Antibody Fv variants against a bacterial ABM domain protein

The target was an ABM domain-containing protein from bacteria, and the binder was an antibody Fv. All structures and effects described here come from computational prediction, and none was measured.

Target sequence: MIAVIFEVTLADGGRDGYLQRAARLAEQLGTMDGFVSIERFQSLNRPDRLLSLSFWRDEAALAAWRKLESHRMAQAAGRGGLFADYRLRVAAVLRDYGMHDRHQAPPDSLEAHSA

Starting design: VH: QVQLQQSGPGLVKPSGTLSLTCAVSGAPINEYGLWSWVRQSPGRGLEWIGGIFASGSTYYSPSLKSRVTMSVDQPKNQFSLHLTSVTAADTAVYYCARLHPNGSYWGQGTLVTVSS VL: DIQLTQSPSSLSVSVGDRVTITCRASQAIGYYLAWYQQKPGKAPKLLLYAADFLASGVPSRFSGSGSGTDFTLTISSLQPEDFATYYCQHFDSLRFFGGGTKVEIK

This is the structural model for those sequences.
Amino acid sequence: MIAVIFEVTLADGGRDGYLQRAARLAEQLGTMDGFVSIERFQSLNRPDRLLSLSFWRDEAALAAWRKLESHRMAQAAGRGGLFADYRLRVAAVLRDYGMHDRHQAPPDSLEAHSA
Amino acid sequence: QVQLQQSGPGLVKPSGTLSLTCAVSGAPINEYGLWSWVRQSPGRGLEWIGGIFASGSTYYSPSLKSRVTMSVDQPKNQFSLHLTSVTAADTAVYYCARLHPNGSYWGQGTLVTVSS
Amino acid sequence: DIQLTQSPSSLSVSVGDRVTITCRASQAIGYYLAWYQQKPGKAPKLLLYAADFLASGVPSRFSGSGSGTDFTLTISSLQPEDFATYYCQHFDSLRFFGGGTKVEIK
């Protein structure tokens, strides 16, 4: 599983444009085989800072999506000014577990959770 | 393995309604994808009829939009096609499909004949 | 509406031939084009997506190229199992298929 971590610092007045773009893309993103999920988070202390977290089965599916997105970015080239800054990280997920799904929880976490 | 199994009548009278159902196994129908119907007239090309996105949004081919409805039955894990006011021109093999830009899963196909 | 025009409508070819099929879109569609293969009595099968990415399990003799309005599917050395009809497809919120290209044994 691949995590894509997109940290965005919005330009002044860029929030609505970013959120509208994200909404219009959500349907197409959700049609990709290998797309798992996406969610956006608001920084508690930085109102101009958002986190977009998405999960993908593998890098091949992500690469296909990135190629399709690069075309759409080129068509929208005159619509700059949404971001003051951004950073993208692509990471492999080593373990995936939750409060109830414990199959990949490390042994010390399994012990503490049971106790 | 995602599998799509079609059901519905293979014969429909003119002016009637063509109704087909696609049962999905191996994945929940509210999972991401585009749940579609595609048809092919005998000896002719493929025509996408419409689809339902994971968001619940429906999109229909412009040429068929006035006669098409699609629906999802989440408890049964099924989606359906209704095409009204059918004529002989609607005689075709109908496929349900889960379409991705980078992959696709298809039903077995159902020949539907519009005849009196 | 996007219209896709495939050329040729049919080909008569031999095993081992290099086969080229073209698809032209009525307006620029970027890389939003897929290629499907269909054999008689079977559902279509995805071969290529995003103009040139191979779908899972598709042999490397299949390749794609193009962007914008002009796209090409190439089979470098035709095999007996490649006799089929080939469709291009544009995808966005709607889907549009080309008219198809039938590849037949000579």
């Amino acid at each position: 599983m691949i995590a894509v971590i997109f940290e965005v610092t919005l330009a002044d007045g860029g929030r609505d444009g970013y959120l509208q773009r994200a909404a219009r893309l959500a349907e197409q993103l959700g049609t990709m085989d290998g797309f798992v999920s996406i969610e956006r988070f608001q920084s508690l202390n930085r109102p101009d800072r958002l986190l977009s977290l998405s999960f993908w089965r593998d890098e091949a599916a992500l690469a296909a999506w990135r190629k399709l997105e690069s075309h759409r970015m080129a068509q929208a080239a005159g619509r700059g000014g949404l971001f003051a800054d951004y950073r993208l990280r692509v990471a492999a997920v080593l373990r995936d577990y939750g409060m109830h799904d414990r199959h990949q929880a490390p042994p010390d976490s399994l012990e503490a959770h049971s106790a | 393995q995602v599998q799509l199994q079609q059901s519905g009548p293979g014969l429909v009278k003119p002016s009637g309604t063509l109704s087909l159902t696609c049962a999905v196994s191996g994945a929940p129908i509210n999972e991401y994808g585009l749940w579609s119907w595609v048809r092919q007239s005998p000896g002719r090309g493929l025509e996408w009829i419409g689809g339902i996105f994971a968001s619940g949004s429906t999109y229909y081919s412009p040429s068929l939009k006035s006669r098409v409805t699609m629906s999802v039955d989440q408890p049964k894990n099924q989606f359906s096609l209704h095409l009204t006011s059918v004529t002989a021109a609607d005689t075709a093999v109908y496929y349900c499909a889960r379409l991705h830009p980078n992959g696709s899963y298809w039903g077995q196909g159902t020949l539907v004949t519009v005849s009196s | 509406d996007i219209q896709l025009t495939q050329s040729p409508s049919s080909l008569s070819v031999s095993v081992g031939d290099r086969v080229t099929i073209t698809c032209r879109a009525s307006q620029a569609i970027g890389y939003y084009l897929a290629w499907y293969q269909q054999k008689p009595g079977k559902a279509p099968k995805l071969l290529l997506y995003a103009a040139d990415f191979l779908a899972s399990g598709v042999p490397s003799r299949f390749s794609g190229s193009g962007s914008g309005t002009d796209f090409t599917l190439t089979i470098s050395s035709l095999q007996p199992e490649d006799f089929a009809t080939y469709y291009c497809q544009h995808f966005d919120s709607l889907r549009f298929f080309g008219g198809g290209t039938k590849v037949e044994i000579k």

Binder residues carry H: for the heavy chain or L: for the light chain, and residues without a prefix belong to the target. Numbering runs sequentially along each chain, without an antibody scheme.

In the starting design, the heavy chain covered a helical stretch from E27 to T31 and the loop from M32 to F35. H:S55, H:S57 and H:Y59 hydrogen bonded to E27, while H:F53 lay against E27 and T31. H:Y32 rested on G30 and F35, H:G33 made a backbone hydrogen bond with G30, and CDR-H3 ran along T31, M32 and D33. The light chain faced the helical surface from A63 to R72, with aromatic rings around A64, K67 and L68 and a salt bridge from L:D52 to K67. Each variant was built on the baseline, the best design up to that point.

Variant 1 combined H:Y59N, L:Y32K and L:Y49L, and it underperformed in silico. H:Y59 in CDR-H2 had bonded to E27, L:Y32 in CDR-L1 had met L68 and R72, and the framework residue L:Y49 had covered A64. No reliable pose emerged to show new contacts. Losing these rings may have cost contact surface, but the changes could not be judged separately.

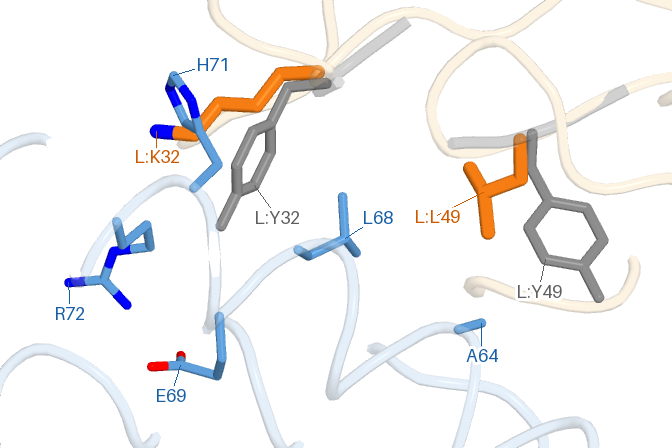
L:Y32K and L:Y49L laid onto the earlier design's pose near A64, L68 and R72, with old side chains gray, new ones orange and target residues blue. Here and below, any dashes link polar atoms that lie close in one sampled model; the discussion ignores those that don't recur across predictions.

H:L99V, L:Y31N and L:Y32I together were predicted to impair binding. H:L99 in CDR-H3 had only grazed T31, whereas L:Y31 had lain along K67 and L:Y32 had hydrogen bonded to the L68 backbone. Isoleucine cannot make that side-chain bond, and asparagine offers little surface. These were possible causes only, since the variant's placement was uncertain.

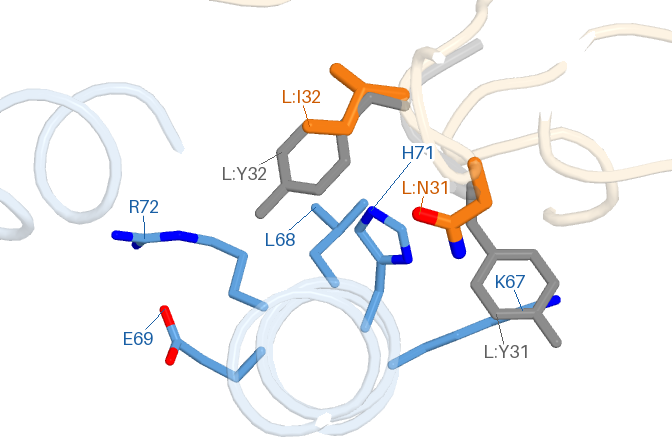
L:Y32I and L:Y31N laid onto the earlier design's pose near K67, L68 and R72.

With H:Y59M, L:G30Y and L:Y49R, predicted affinity fell. Methionine lacks the hydroxyl that H:Y59 had offered E27, and arginine put a charge where L:Y49 had covered the nonpolar A64. L:G30 in CDR-L1 had made no lasting contact. The complex was too poorly defined to show what the new residues did.

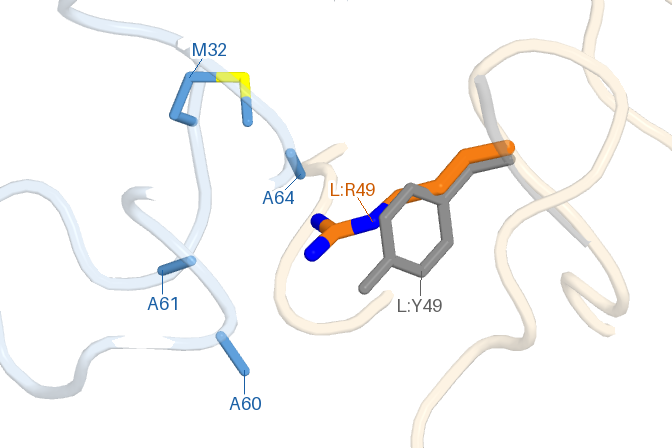
L:Y49R laid onto the earlier design's pose near M32, A60, A61 and A64.

The single change L:Y31D was predicted to diminish binding. An aspartate near K67 might be expected to form a salt bridge, but no dependable pose appeared. The tyrosine had leaned on that lysine, so a broad ring against its long hydrocarbon stem was probably worth more than another negative charge.

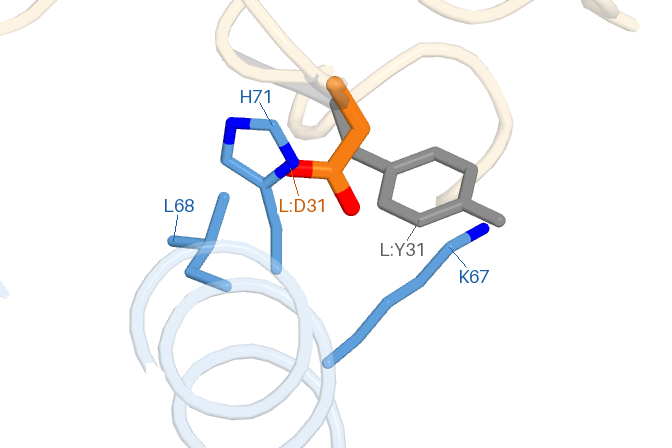
L:Y31D laid onto the earlier design's pose near K67, L68 and H71.

L:Y49E on its own underperformed the baseline in silico. The tyrosine had covered A64, whose methyl group offers nothing to a carboxylate. Burying a charge there was a plausible penalty, though the variant could not be placed with confidence.

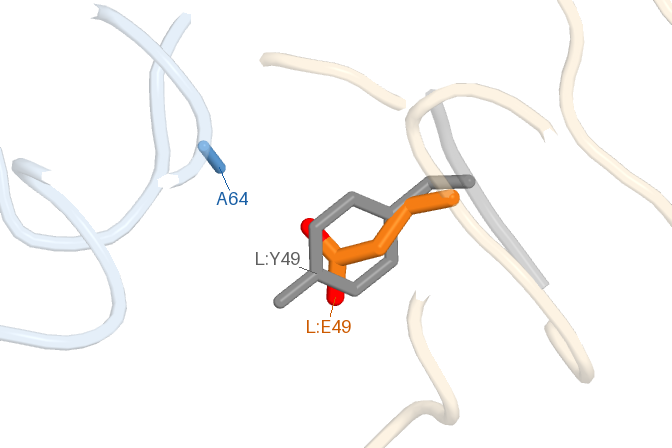
L:Y49E laid onto the earlier design's pose beside A64.

Predicted affinity fell with L:F91W. This CDR-L3 phenylalanine had sat against L68, a good match of nonpolar surfaces. The larger indole may not have fitted the same space, although no trustworthy pose was available to confirm crowding.

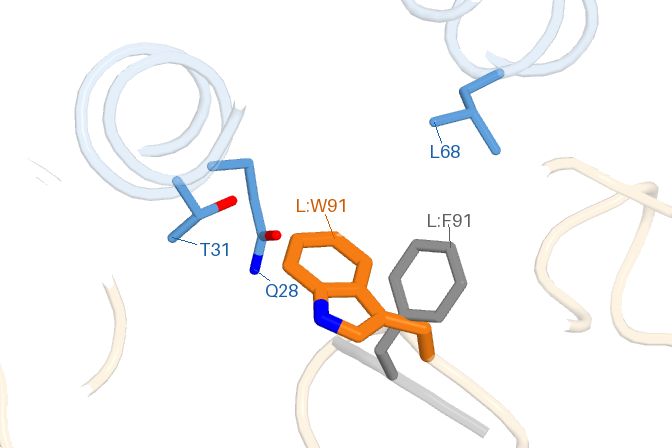
L:F91W with Q28, T31 and L68.

At the same position, L:F91Y was predicted to impair binding. Only a hydroxyl was added to the ring that had touched L68, yet the pose became uncertain. Taken with the tryptophan result, this suggested a site with little tolerance for extra bulk or polarity.

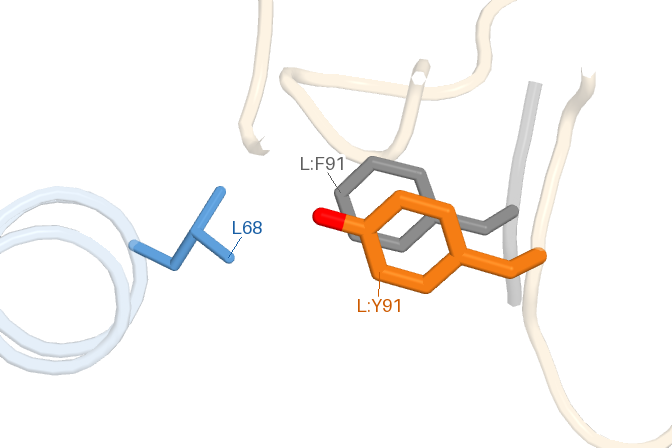
L:F91Y beside L68.

H:S57Q was predicted to diminish binding. The CDR-H2 serine had hydrogen bonded to E27. Glutamine can also donate a hydrogen bond, but its longer, more flexible side chain may have suited the spacing poorly. The prediction did not settle on a binding mode.

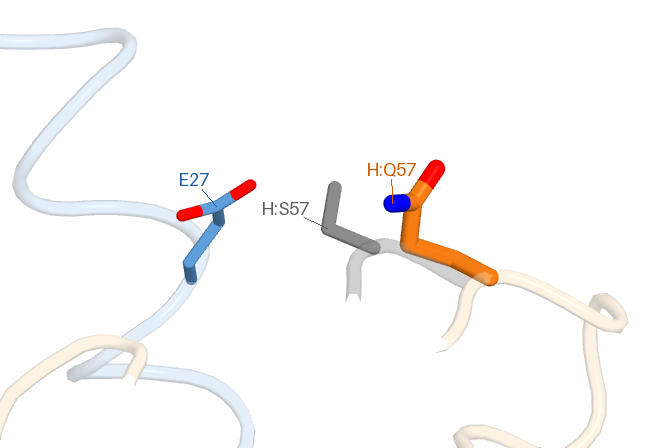
H:S57Q beside E27.

The next variant carried H:S55A, L:Y49L and L:D92E, and its predicted affinity fell. Alanine removed a hydroxyl that had bonded to E27, and leucine replaced the ring over A64. L:D92 in CDR-L3 had bonded to Q28 through its backbone, which glutamate could in principle still do. With the pose unresolved, no single change could be blamed.

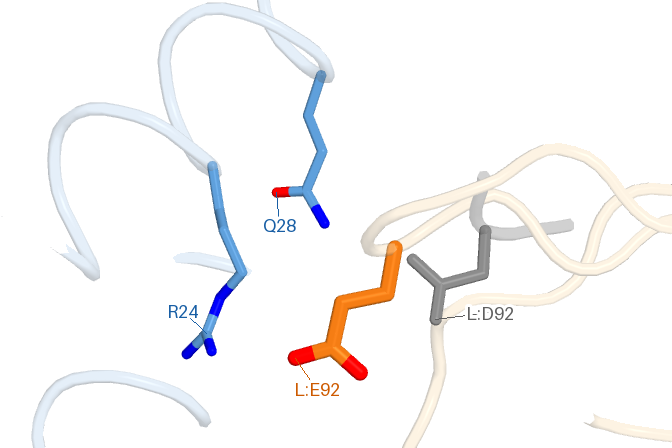
L:D92E with R24 and Q28.

H:N102Y, L:Y49F and L:D92T as a set underperformed in silico. H:N102 had nestled against M32 and D33 and bonded to the D33 backbone, a fit that a bulky tyrosine might disturb. The other changes removed a hydroxyl near A64 and a charge near Q28. Their new contacts could not be assigned, and the starting design remained the baseline.

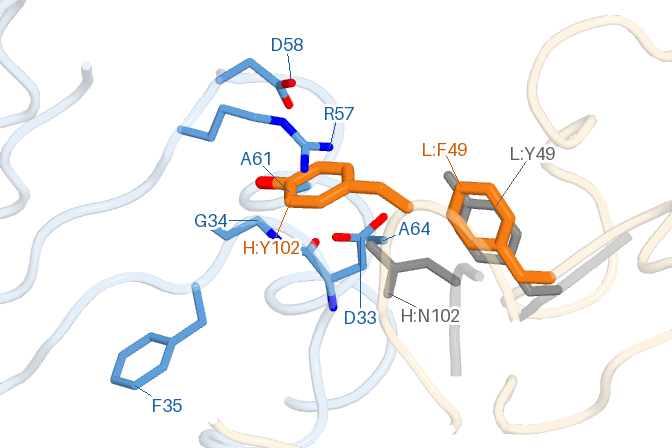
H:N102Y and L:Y49F laid onto the earlier design's pose near D33, G34, F35 and A64.

H:Y32N was predicted to boost binding. The CDR-H1 tyrosine had touched G30 and F35, and the asparagine kept only the G30 contact. Elsewhere, H:R98 gained a salt bridge with D33. The smaller residue may have let the heavy chain settle more favorably against the target loop. This variant became the baseline.

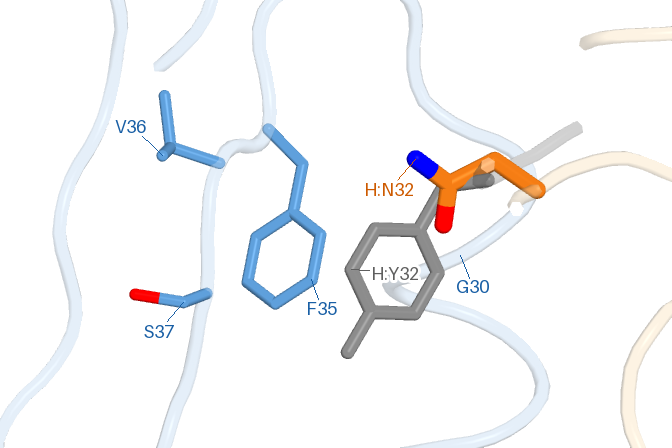
H:Y32N with G30, F35, V36 and S37.

With L:Y32H alone, predicted affinity fell sharply. In the new baseline, the tyrosine lay against L68 and hydrogen bonded to E69. Histidine is shorter and more polar, and in this setting it may have been unable to replace those contacts. No convincing pose was found, and the change was dropped.

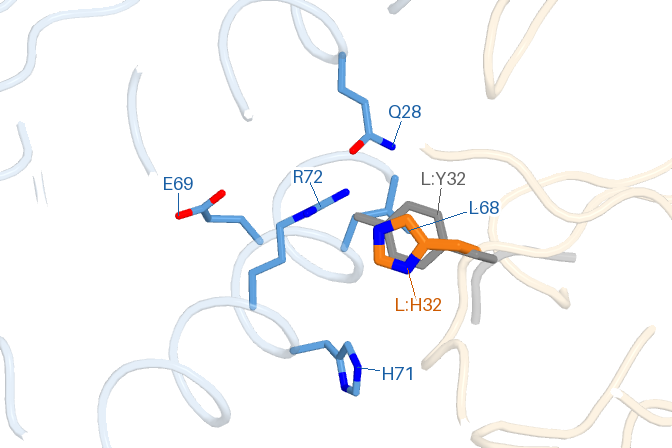
L:Y32H with Q28, L68, E69, H71 and R72.

H:A54R outperformed the baseline in silico by a wide margin. The CDR-H2 alanine had made no persistent contact, while the arginine reached G30 and F35. It formed no salt bridge with the target, so its long side chain probably helped by covering surface. H:N32 also gained a hydrogen bond to the M32 backbone, and L:D92 bonded to Q28 through both backbone and side chain. The H:R98 salt bridge was lost, as were the close contact of H:H100 with T31 and the bond from L:A50 to K67. H:A54R joined H:Y32N in the baseline.

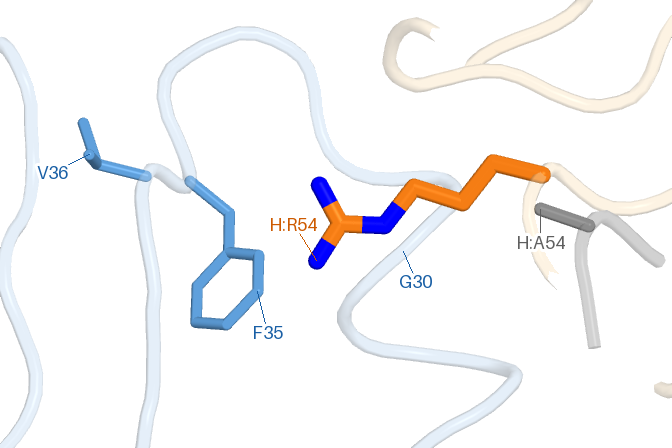
H:A54R with G30, F35 and V36.

H:G103K left predicted affinity essentially unchanged. The CDR-H3 glycine had not engaged the target, and the lysine touched D33 without forming a salt bridge. Meanwhile L:D92 lost its side-chain bond to Q28. The gain and loss may have cancelled, and the change was not kept.

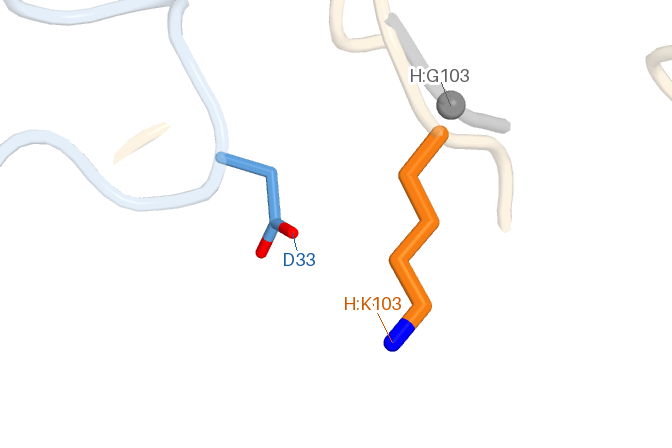
H:G103K beside D33.

H:H100Y was predicted to impair binding severely. The CDR-H3 histidine had touched D33 and hydrogen bonded to the backbone of T31 and D33. Tyrosine spread across T31, M32 and D33 but made neither bond. H:R54 also lost contact with G30, and L:Y32 switched its hydrogen bond from E69 to R72. The large, rigid ring seemed to disturb the fit beyond its own site.

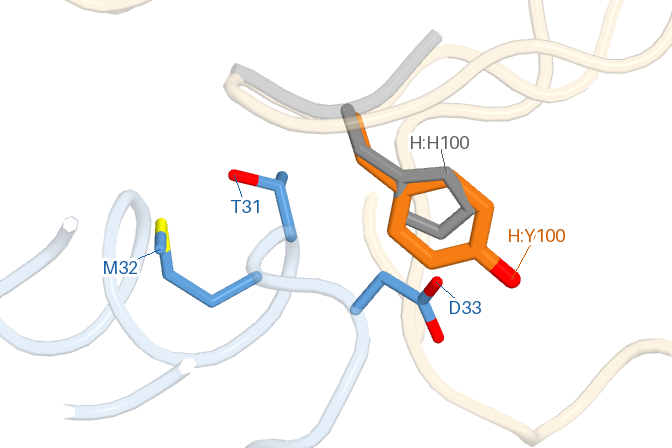
H:H100Y with T31, M32 and D33.

Predicted affinity fell for the combination of H:N30T, H:H100Q and L:F53Y. H:T30 in CDR-H1, like the asparagine before it, stayed clear of the target. L:Y53 in CDR-L2 kept the phenylalanine's contacts with A63, A64 and K67. H:Q100 touched T31 and D33 and kept the bond to the T31 backbone, but lost the one to D33. These small differences did not clearly explain the result, and none of the changes was retained.

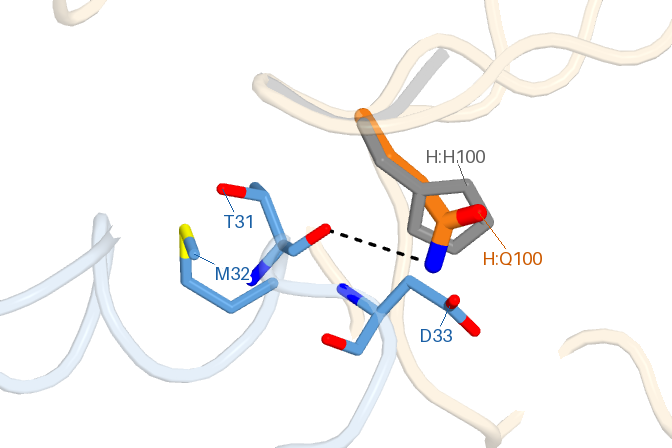
H:H100Q with T31, M32 and D33.

L:D52Y was predicted to diminish binding greatly. The CDR-L2 aspartate had formed a salt bridge with K67, and the tyrosine found no stable partner. H:N102 gained contact with M32 and L:Y32 bonded to R72, while L:D92 lost its backbone bond to Q28. Removing the charge pair with K67 was the likeliest cause.

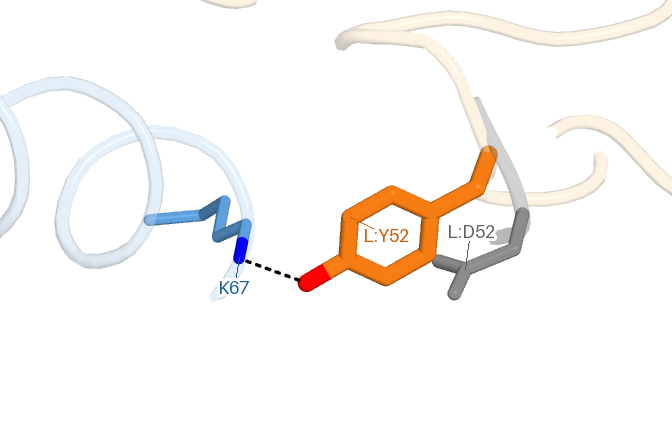
L:D52Y beside K67.

H:F53S, H:H100M and L:Y32H together were predicted to improve binding. H:F53 had lain against E27 and T31, and the serine instead hydrogen bonded to E27. H:S55 regained its bond to that glutamate, while H:S57 lost its own and H:Y59 made less close contact. H:M100 gave up the histidine's backbone bonds but fitted against T31 and D33, perhaps because it could flex where tyrosine could not. L:H32 kept contact with L68 without the E69 bond. L:A50 recovered its backbone bond to K67, and L:D92 lost its backbone bond to Q28.

No single change could take the credit. L:Y32H had been strongly unfavorable alone in an earlier baseline, so its effect may have depended on the surrounding residues, or the other changes may have outweighed it. All three were kept.

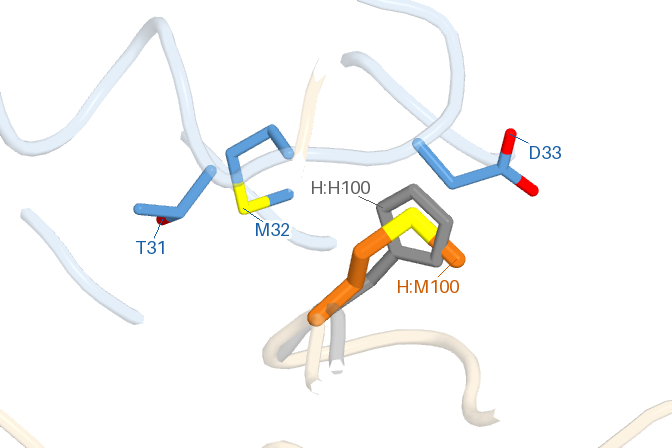
H:H100M with T31, M32 and D33.

That variant was the best design overall, carrying H:Y32N, H:F53S, H:A54R, H:H100M and L:Y32H. It far outperformed the starting design in silico, and its interface was predicted with confidence.

Final design: VH: QVQLQQSGPGLVKPSGTLSLTCAVSGAPINENGLWSWVRQSPGRGLEWIGGISRSGSTYYSPSLKSRVTMSVDQPKNQFSLHLTSVTAADTAVYYCARLMPNGSYWGQGTLVTVSS VL: DIQLTQSPSSLSVSVGDRVTITCRASQAIGYHLAWYQQKPGKAPKLLLYAADFLASGVPSRFSGSGSGTDFTLTISSLQPEDFATYYCQHFDSLRFFGGGTKVEIK

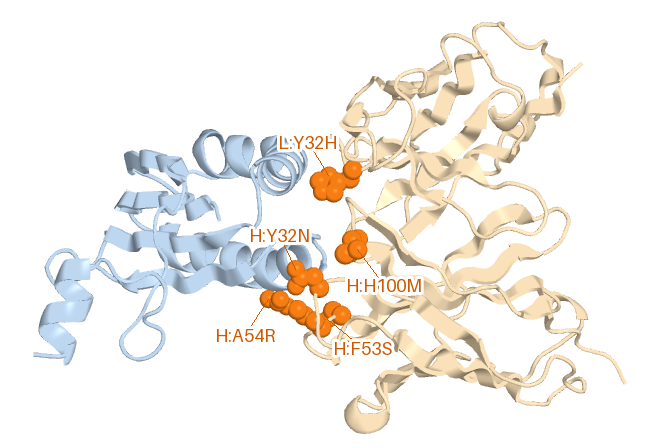
The whole final complex, with the target pale blue, the binder pale orange and side chains that differ from the start as orange spheres.

On the heavy chain, the predictions favored hydroxyl groups around E27, finally supplied by H:S53, H:S55 and H:Y59. Near G30, they favored a small polar residue at H:32, able to bond to the backbone of M32 and F35, and a long arginine at H:54. The stretch from T31 to D33 was held by H:M100, H:P101 and H:N102, although methionine was only tested alongside other changes.

On the light chain, the predictions favored an acid at L:52 to pair with K67 and aromatic rings at L:31, L:49 and L:53 over A63, A64 and K67. L68 was best served by phenylalanine at L:91, and L:D92 ended up engaging both Q28 and R72. The predictions argued against acids in place of L:Y31 or L:Y49, larger or more polar rings at L:91, glutamine at H:57, tyrosine at H:100 and loss of the L:D52 salt bridge. Replacing L:Y32 looked risky without supporting changes elsewhere.